Scientist: The target is the cation tolerance protein CutA from the Microgenomates group: MKTYPLTLTYITCKDESEAMRIGTELLRRRLCGCINIIPAMTSVYFWPPESDAIEEAHETVLIAKTIPERYPELEQTVLKIHSYDTPCVMAIPVSQVADKYYRWLMKEMEGSHETAG

The starting nanobody is: QVQLVESGGGLVQAGGSLRLSCAASGRTSSIHVMGWFRQAPGKERDIVAAIRLSDDRTYYADSVKGRFTISRDNAKNTVYLQMNSLKPEDTAVYYCNALDRGHPAAWSKGSWGQGTQVTVSS

Structure prediction before any mutation:
């Protein structure tokens, strides 16, 4: 019985431009092997603080596909470059993944330049 | 980005009044909410008041309700905090910040300025 340690990193961003900026930085650092950007997401919350009035906002979701070992540095990087003071950044463990997809992702995070150029 | 500059702080006797100003410049068209925060020595920065720019709906922390009033000048991209009946416990550095689109906990990281000191003597 084989399990693959894969983590989806769920990140909310103010817009697509921010999601692309953060996502491509994570890719360049090999902190993830792939990103998905979901451009239309509705956040629902109470505002003003301590009230029961429902408000909505439109945001963008960035998902970065990584492994548990890389998540701490990934999180620190997002916190540093994100426009929000308190951004949503969380790890979602993946219980199962197709073997060929997992192996491709791992290869992308190794970076070809580290095996000689 | 958005730059926010606080002014209007000072030393005042208990029971007195001050008016703080927060001038916004840069990419101001996306600002949704502006807010005032304060930080006393050794404490965390706490929200004091906020105003939604689309309809002027306001929020006040319980500790300042009835004494402080947040307002704005549409023409100048400026938000004010009128502080009346000041108490020694209002002593703090006061900061303003802006919330553009998105989650209400998403106050701008890059817009925290140096703040303006308010000192209330007994």
């Amino acid at each position: 019985m084989k399990t693959y340690p894969l983590t989806l990193t769920y990140i909310t961003c103010k817009d697509e431009s921010e999601a692309m900026r953060i996502g491509t930085e994570l890719l360049r650092r090999r902190l993830c092997g792939c990103i998905n950007i979901i451009p239309a997401m509705t956040s629902v919350y109470f505002w003003p603080p301590e009230s029961d009035a429902i408000e909505e906002a439109h945001e963008t979701v960035l998902i970065a596909k990584t492994i548990p070992e890389r998540y701490p540095e990934l999180e620190q990087t997002v916190l540093k470059i994100h426009s929000y003071d308190t951004p949503c950044v969380m790890a979602i463990p993946v219980s199962q993944v197709a073997d060929k997809y997992y192996r491709w992702l791992m290869k992308e995070m190794e970076g070809s330049h580290e095996t000689a150029g | 980005q958005v730059q926010l500059v606080e002014s209007g702080g000072g030393l005042v006797q208990a029971g007195g009044s001050l008016r703080l100003s927060c001038a916004a410049s840069g990419r101001t068209s996306s600002i949704h909410v502006m807010g005032w925060f304060r930080q006393a020595p050794g404490k965390e920065r706490d929200i004091v008041a906020a105003i939604r720019l689309s309809d002027d709906r306001t929020y006040y922390a319980d500790s300042v309700k009835g004494r402080f009033t947040i307002s704005r000048d549409n023409a100048k991209n400026t938000v004010y905090l009128q502080m009346n009946s000041l108490k020694p416990e209002d002593t703090a550095v006061y900061y303003c910040n802006a919330l553009d689109r998105g989650h209400p906990a998403a106050w701008s990281k890059g817009s925290w300025g140096q703040g303006t000191q308010v000192t209330v003597s007994s």

Which site are we discussing?

Colleague: On the target, it includes strand residues Y45, E55 and E59, a loop with W47, P48 and P49, another from H82 to T86, and K14. Numbering runs sequentially along each chain, without an antibody scheme. All structures and binding effects here are computed, not measured.

Scientist: The first design is R52N+K109V, in the binder's CDR2 and CDR3. The starting nanobody has no reliable placement on CutA, so the old contacts are unknown. What happens?

Colleague: Predicted binding is reduced. Both changes remove a positive charge, but the placement stays uncertain, so no contact explains the result.

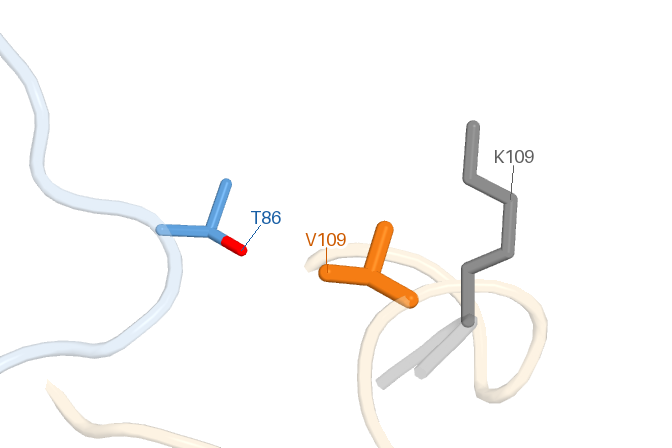
K109V is shown with target T86, with the old side chain gray, the new one orange and target residues blue. Each close-up shows one of several predicted models, with close polar atoms joined by dashes; the text follows the consensus of the predictions, so the two can differ.

Scientist: And K109Q alone, trading that charge for a neutral amide?

Colleague: It is expected to hurt, again without a trustworthy pose to interpret. The starting nanobody remains the parent sequence, the best so far.

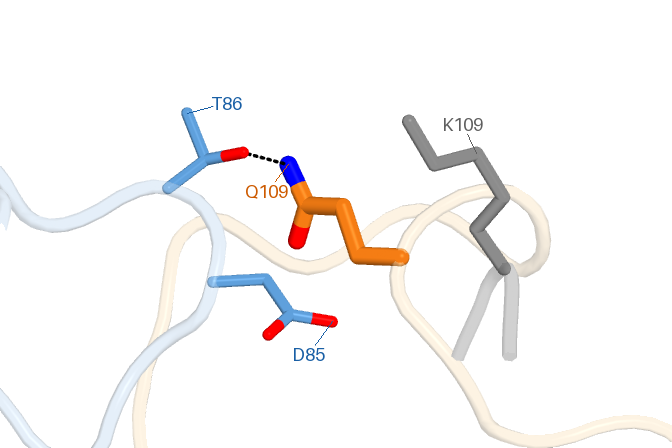
K109Q is shown with target D85 and T86.

Scientist: What about L99A+A105L+K109Q, all in CDR3, where the old contacts are likewise unknown?

Colleague: Predicted binding is greatly improved, and this becomes the parent sequence. A defined pose appears: binder L105 rests against target T86 and forms backbone hydrogen bonds with D85 and T86, while binder Q109 bonds to the target's S83 backbone. Binder A99 makes no consistent contact. Since K109Q alone was unfavorable, the gain needs at least one of the other changes, perhaps to align CDR3 along this loop.

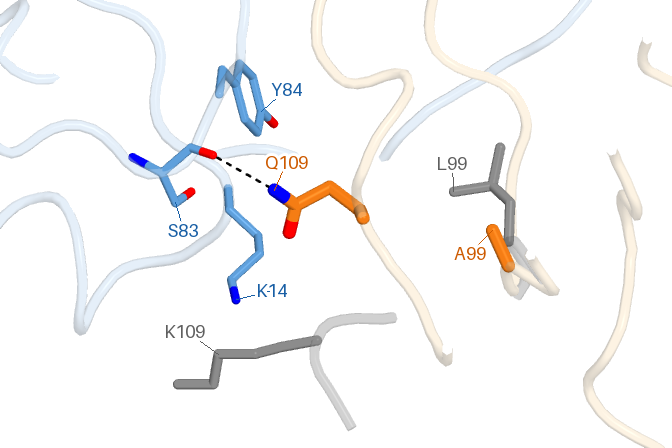
K109Q and L99A are shown with target K14, S83 and Y84.

Scientist: Next is R57L+Y59R+R101N. Binder R57 touches target P48 and A53 and forms a salt bridge with D52. Binder Y59 lies on target P49, and binder R101 meets target A57 and hydrogen-bonds to Y84.

Colleague: That design is much less likely to bind, by the model, and its pose becomes uncertain. Losing the arginines' polar contacts may contribute, but the changes cannot be separated.

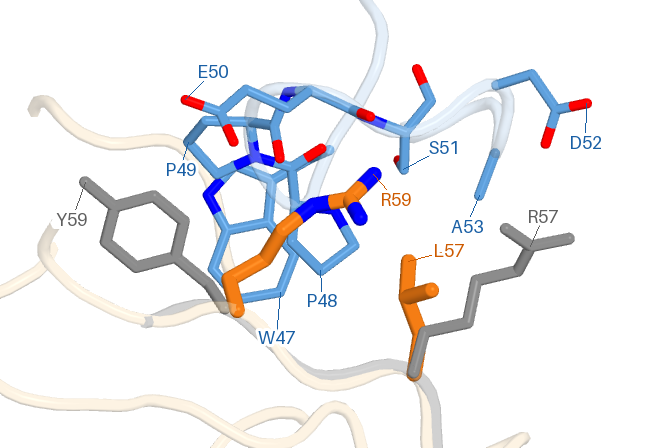
Y59R and R57L are shown with the target loop from W47 to A53.

Scientist: How does Y59G+L105N fare? It removes the ring on target P49 and puts an amide in place of the leucine beside target D85 and T86.

Colleague: It is expected to help, and both changes carry forward. Binder N105 touches target Y84 and T86, keeping the backbone bond to T86. G59 only grazes target P48 and P49, but binder I47 and A50 now meet P49, and binder R57 meets target W47. Removing the ring may let that loop settle closer, although binder H32 and R52 lose hydrogen bonds. Neither change can be credited alone.

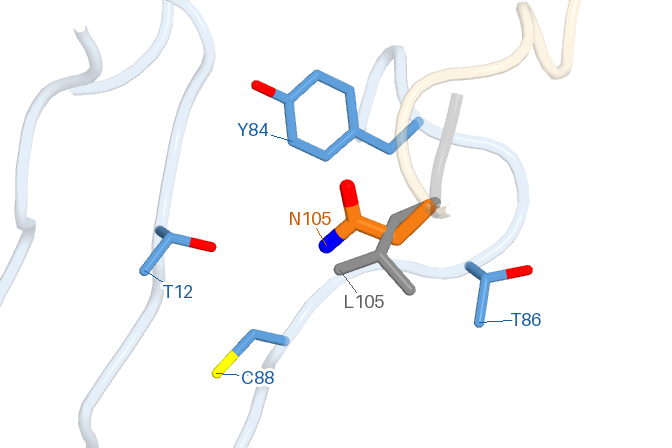
L105N is shown with target T12, Y84, T86 and C88.

Scientist: Binder S108, in CDR3, just brushes target S83. What does S108V do?

Colleague: Predicted binding falls sharply. Valine makes only glancing contact with target S83 and D85. Binder R101 loses target Y84, and binder N105 bonds to the target's T86 backbone through its side chain instead of its own backbone. The branched valine may distort CDR3.

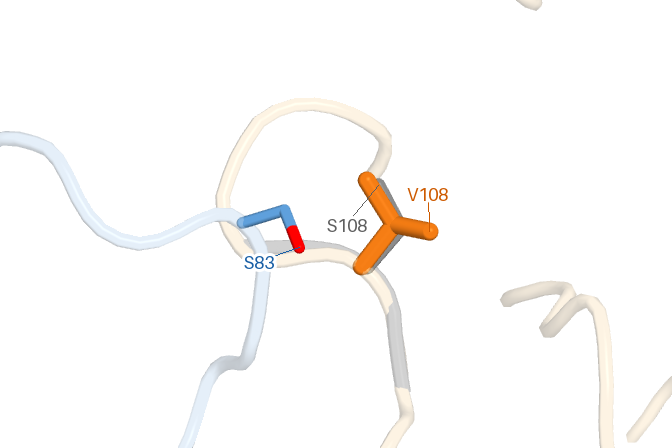
S108V is shown with target S83.

Scientist: Consider R101K+N105P. Binder R101 lies against target K14, A57 and Y84, bonding to Y84 and the H58 backbone, while N105 pairs backbones with target T86.

Colleague: This is expected to hurt badly, and no dependable pose remains. Proline has no backbone NH to donate, and lysine has fewer hydrogen-bonding options than arginine. Either could matter.

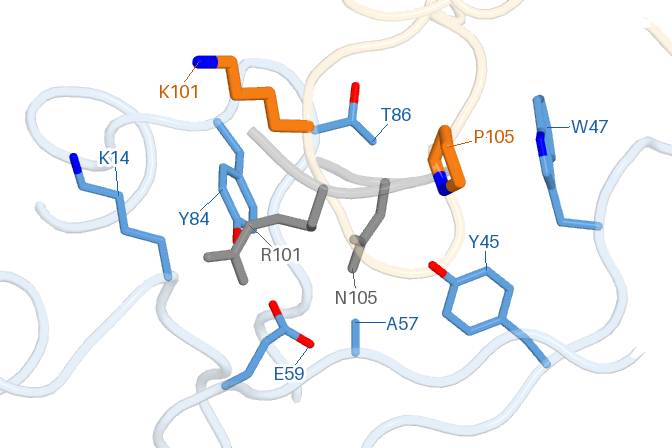
N105P and R101K are shown with target K14, A57, Y84 and T86.

Scientist: And R101I+N105V, putting hydrophobic residues at those same contacts?

Colleague: Binding becomes far less likely, by the model, with no clear placement. Isoleucine cannot make arginine's side-chain hydrogen bonds, and both branched residues might strain the loop.

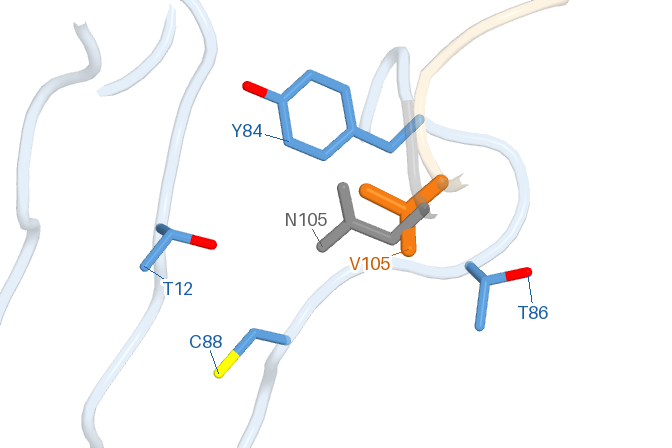
N105V is shown with target T12, Y84, T86 and C88.

Scientist: In CDR3, P104 rests on target Y45 and A106 on target Y84. What about P104K+A106G?

Colleague: Predicted binding is greatly reduced, and the pose is unresolved. The pair removes compact nonpolar surfaces that suit aromatic rings, and probably makes the loop floppier.

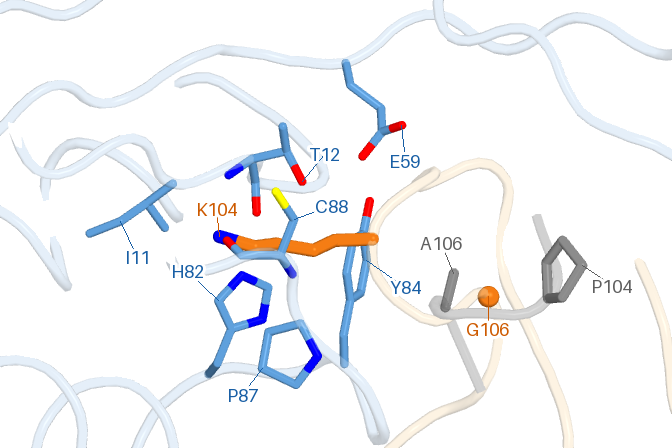
P104K and A106G are shown with target residues including E59, H82 and Y84.

Scientist: Then D100E+A106P? Binder D100 forms a salt bridge with target K14, and A106 has that contact with target Y84.

Colleague: The pair is expected to hurt considerably, leaving no reliable pose. Glutamate keeps the charge, so its extra length or proline's backbone restriction may be responsible.

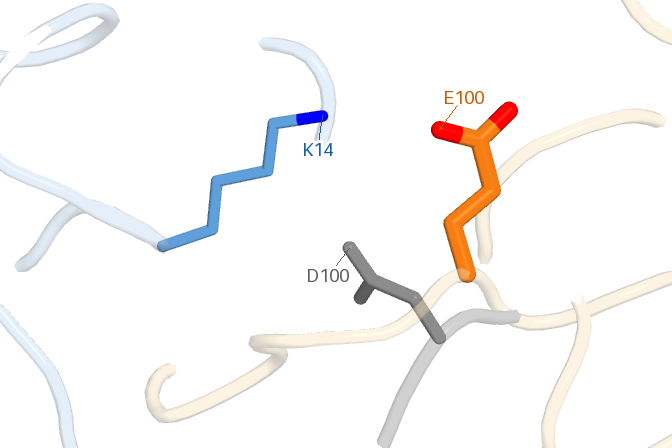
D100E is shown with target K14.

Scientist: G102, also in CDR3, scarcely reaches target Y45 and W47. What follows from G102A?

Colleague: Predicted binding is improved, and A102 joins the parent sequence. It sits against target W47, and its backbone hydrogen-bonds to Y45. Binder H103 gains a bond to target E59, binder R57 shifts from target W47 to P48, and binder R101 gives up target Y84. The methyl group plausibly fills a small gap while steadying the loop.

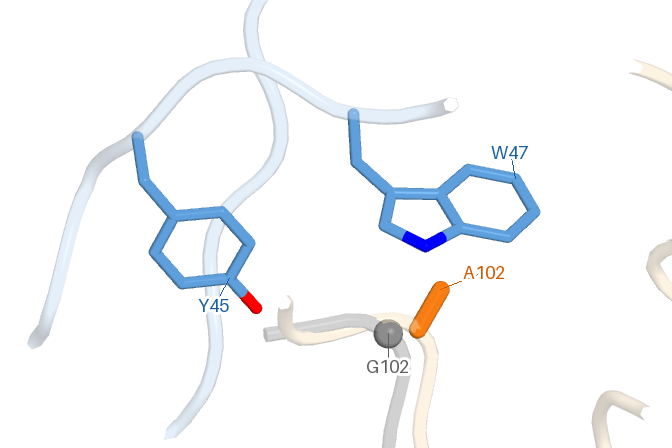
G102A is shown with target Y45 and W47.

Scientist: Q109K restores the original lysine. Binder Q109 currently bonds to the backbones of target L79 and H82, and pairs its own backbone with S83.

Colleague: The reversal is less likely to bind, by the model. Lysine keeps the S83 pairing but trades the other bonds for packing and a hydrogen bond at target K80. Glutamine's amide seems to suit this helix end better. Its advantage depends on context, since the starting nanobody favored lysine.

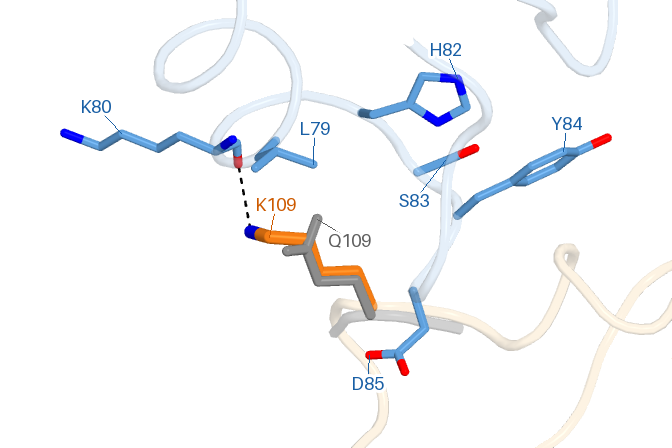
Q109K is shown with target L79, K80, H82 and S83.

Scientist: What of R52I+R101S+N105P? Binder R52 touches target W47 and forms a salt bridge with E55. R101 now bonds to the target's K14 and H58 backbones, and N105 to that of T86.

Colleague: Predicted binding drops steeply, and the placement is uncertain. Each change could remove a polar interaction, so none can be singled out.

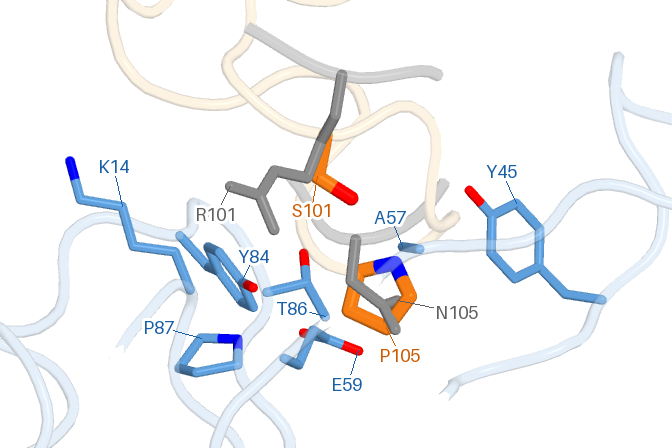
R101S and N105P are shown with target K14, A57, Y84 and T86.

Scientist: Take G59L+P104V+N105R. Binder G59 skims target P48 and P49, P104 lies on target Y45, and N105 holds target T86.

Colleague: It is expected to hurt substantially. Without a credible pose the reason is speculative: larger side chains may crowd the interface, or losing proline may loosen CDR3.

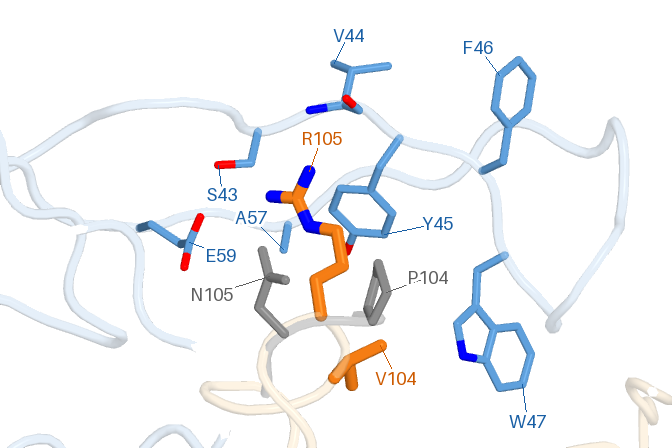
N105R and P104V are shown with target S43, Y45, W47 and E59.

Scientist: What does R101K do by itself? The arginine lies along target K14 and bonds to the K14 and H58 backbones.

Colleague: Predicted binding is greatly reduced. Lysine still touches K14 and bonds to H58, but the bond to K14's backbone is gone. Charge alone appears insufficient, probably because arginine's broad guanidinium group bridges partners that lysine cannot.

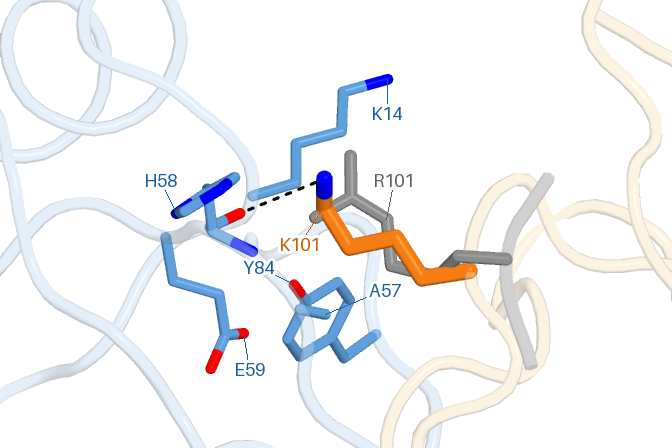
R101K is shown with target K14, A57, H58, E59 and Y84.

Scientist: And R52L+R101D+W107H? Besides those contacts of R52 and R101, this involves binder W107, which pairs backbones with target D85.

Colleague: By the model, it is far less likely to bind and has no settled pose. Leucine cannot form the salt bridge to target E55, and aspartate may be repelled by target E59. The effect of W107H is not isolated.

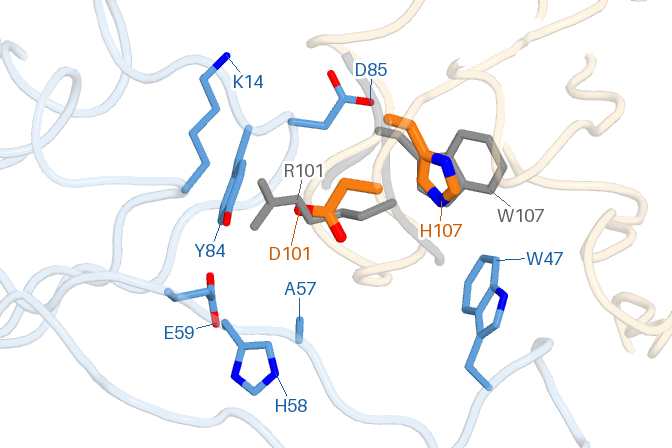
R101D and W107H are shown with target K14, H58, E59 and D85.

Scientist: How about R101N alone, offering a short amide to the target's K14 and H58 backbones?

Colleague: That is expected to hurt severely. Asparagine bonds to neither, instead touching target A57 and bonding to Y84. Despite some new packing elsewhere, binder A102 and H103 lose their bonds to target Y45 and E59, and binder V33 leaves target W47. Its shorter reach seems to disturb the neighbors too.

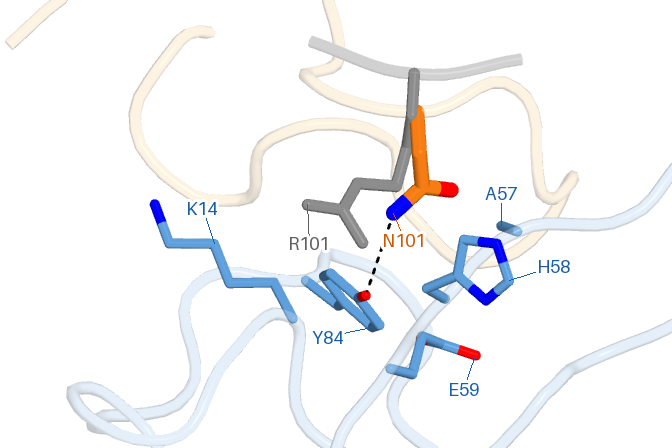
R101N is shown with target K14, A57, H58, E59 and Y84.

Scientist: What happens with R101Q+A106M+Q109T? In the parent sequence, R101 holds target K14 and H58, A106 touches target Y84, and Q109 bonds to target L79, H82 and S83.

Colleague: Predicted binding is much reduced. Q101 keeps only the H58 bond. M106 touches target E59 and Y84, and T109 touches target K14, S83 and Y84, but the hydrogen bonds of position 109 vanish, as does binder N105's backbone pairing with target T86. Extra packing apparently cannot replace those bonds.

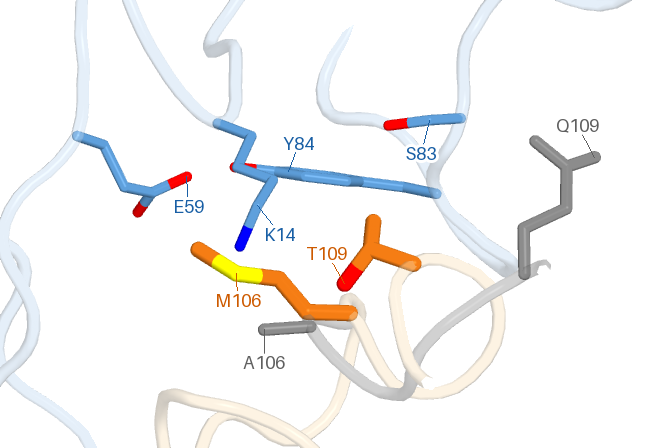
Q109T and A106M are shown with target K14, E59, S83 and Y84.

Scientist: Which design is best overall?

Colleague: The one carrying Y59G+L99A+G102A+A105N+K109Q relative to the start. Its predicted binding is far better, and its interface is confidently modelled. The sequence is: QVQLVESGGGLVQAGGSLRLSCAASGRTSSIHVMGWFRQAPGKERDIVAAIRLSDDRTGYADSVKGRFTISRDNAKNTVYLQMNSLKPEDTAVYYCNAADRAHPNAWSQGSWGQGTQVTVSS

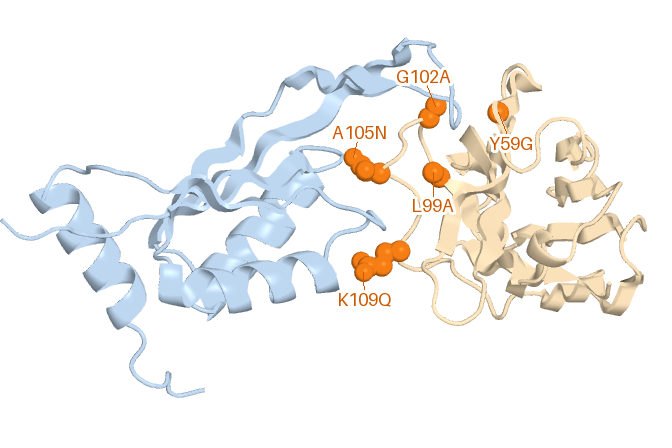
The whole complex is shown with the target pale blue, the binder pale orange and side chains that differ from the start as orange spheres.

Scientist: So what does this target want from a binder?

Colleague: The predictions favor a CDR3 that hydrogen-bonds to exposed target backbone. Single changes support arginine at 101, reaching target K14 and H58; alanine over glycine at 102, against target W47; and, in this loop, glutamine over lysine at 109, by target L79 and H82. The backbones of binder N105, W107 and Q109 pair with target T86, D85 and S83.

Other preferences are less certain because they come from combined changes. They include compact P104 and A106 against the target's tyrosines, D100 and R52 forming salt bridges with target K14 and E55, and glycine at 59, which may let target P49 reach binder I47 and A50.

The predictions argue against replacing R101, even with lysine, and against valine in place of S108. More tentatively, they disfavor proline at 105 or 106, and added packing that costs CDR3 its hydrogen bonds.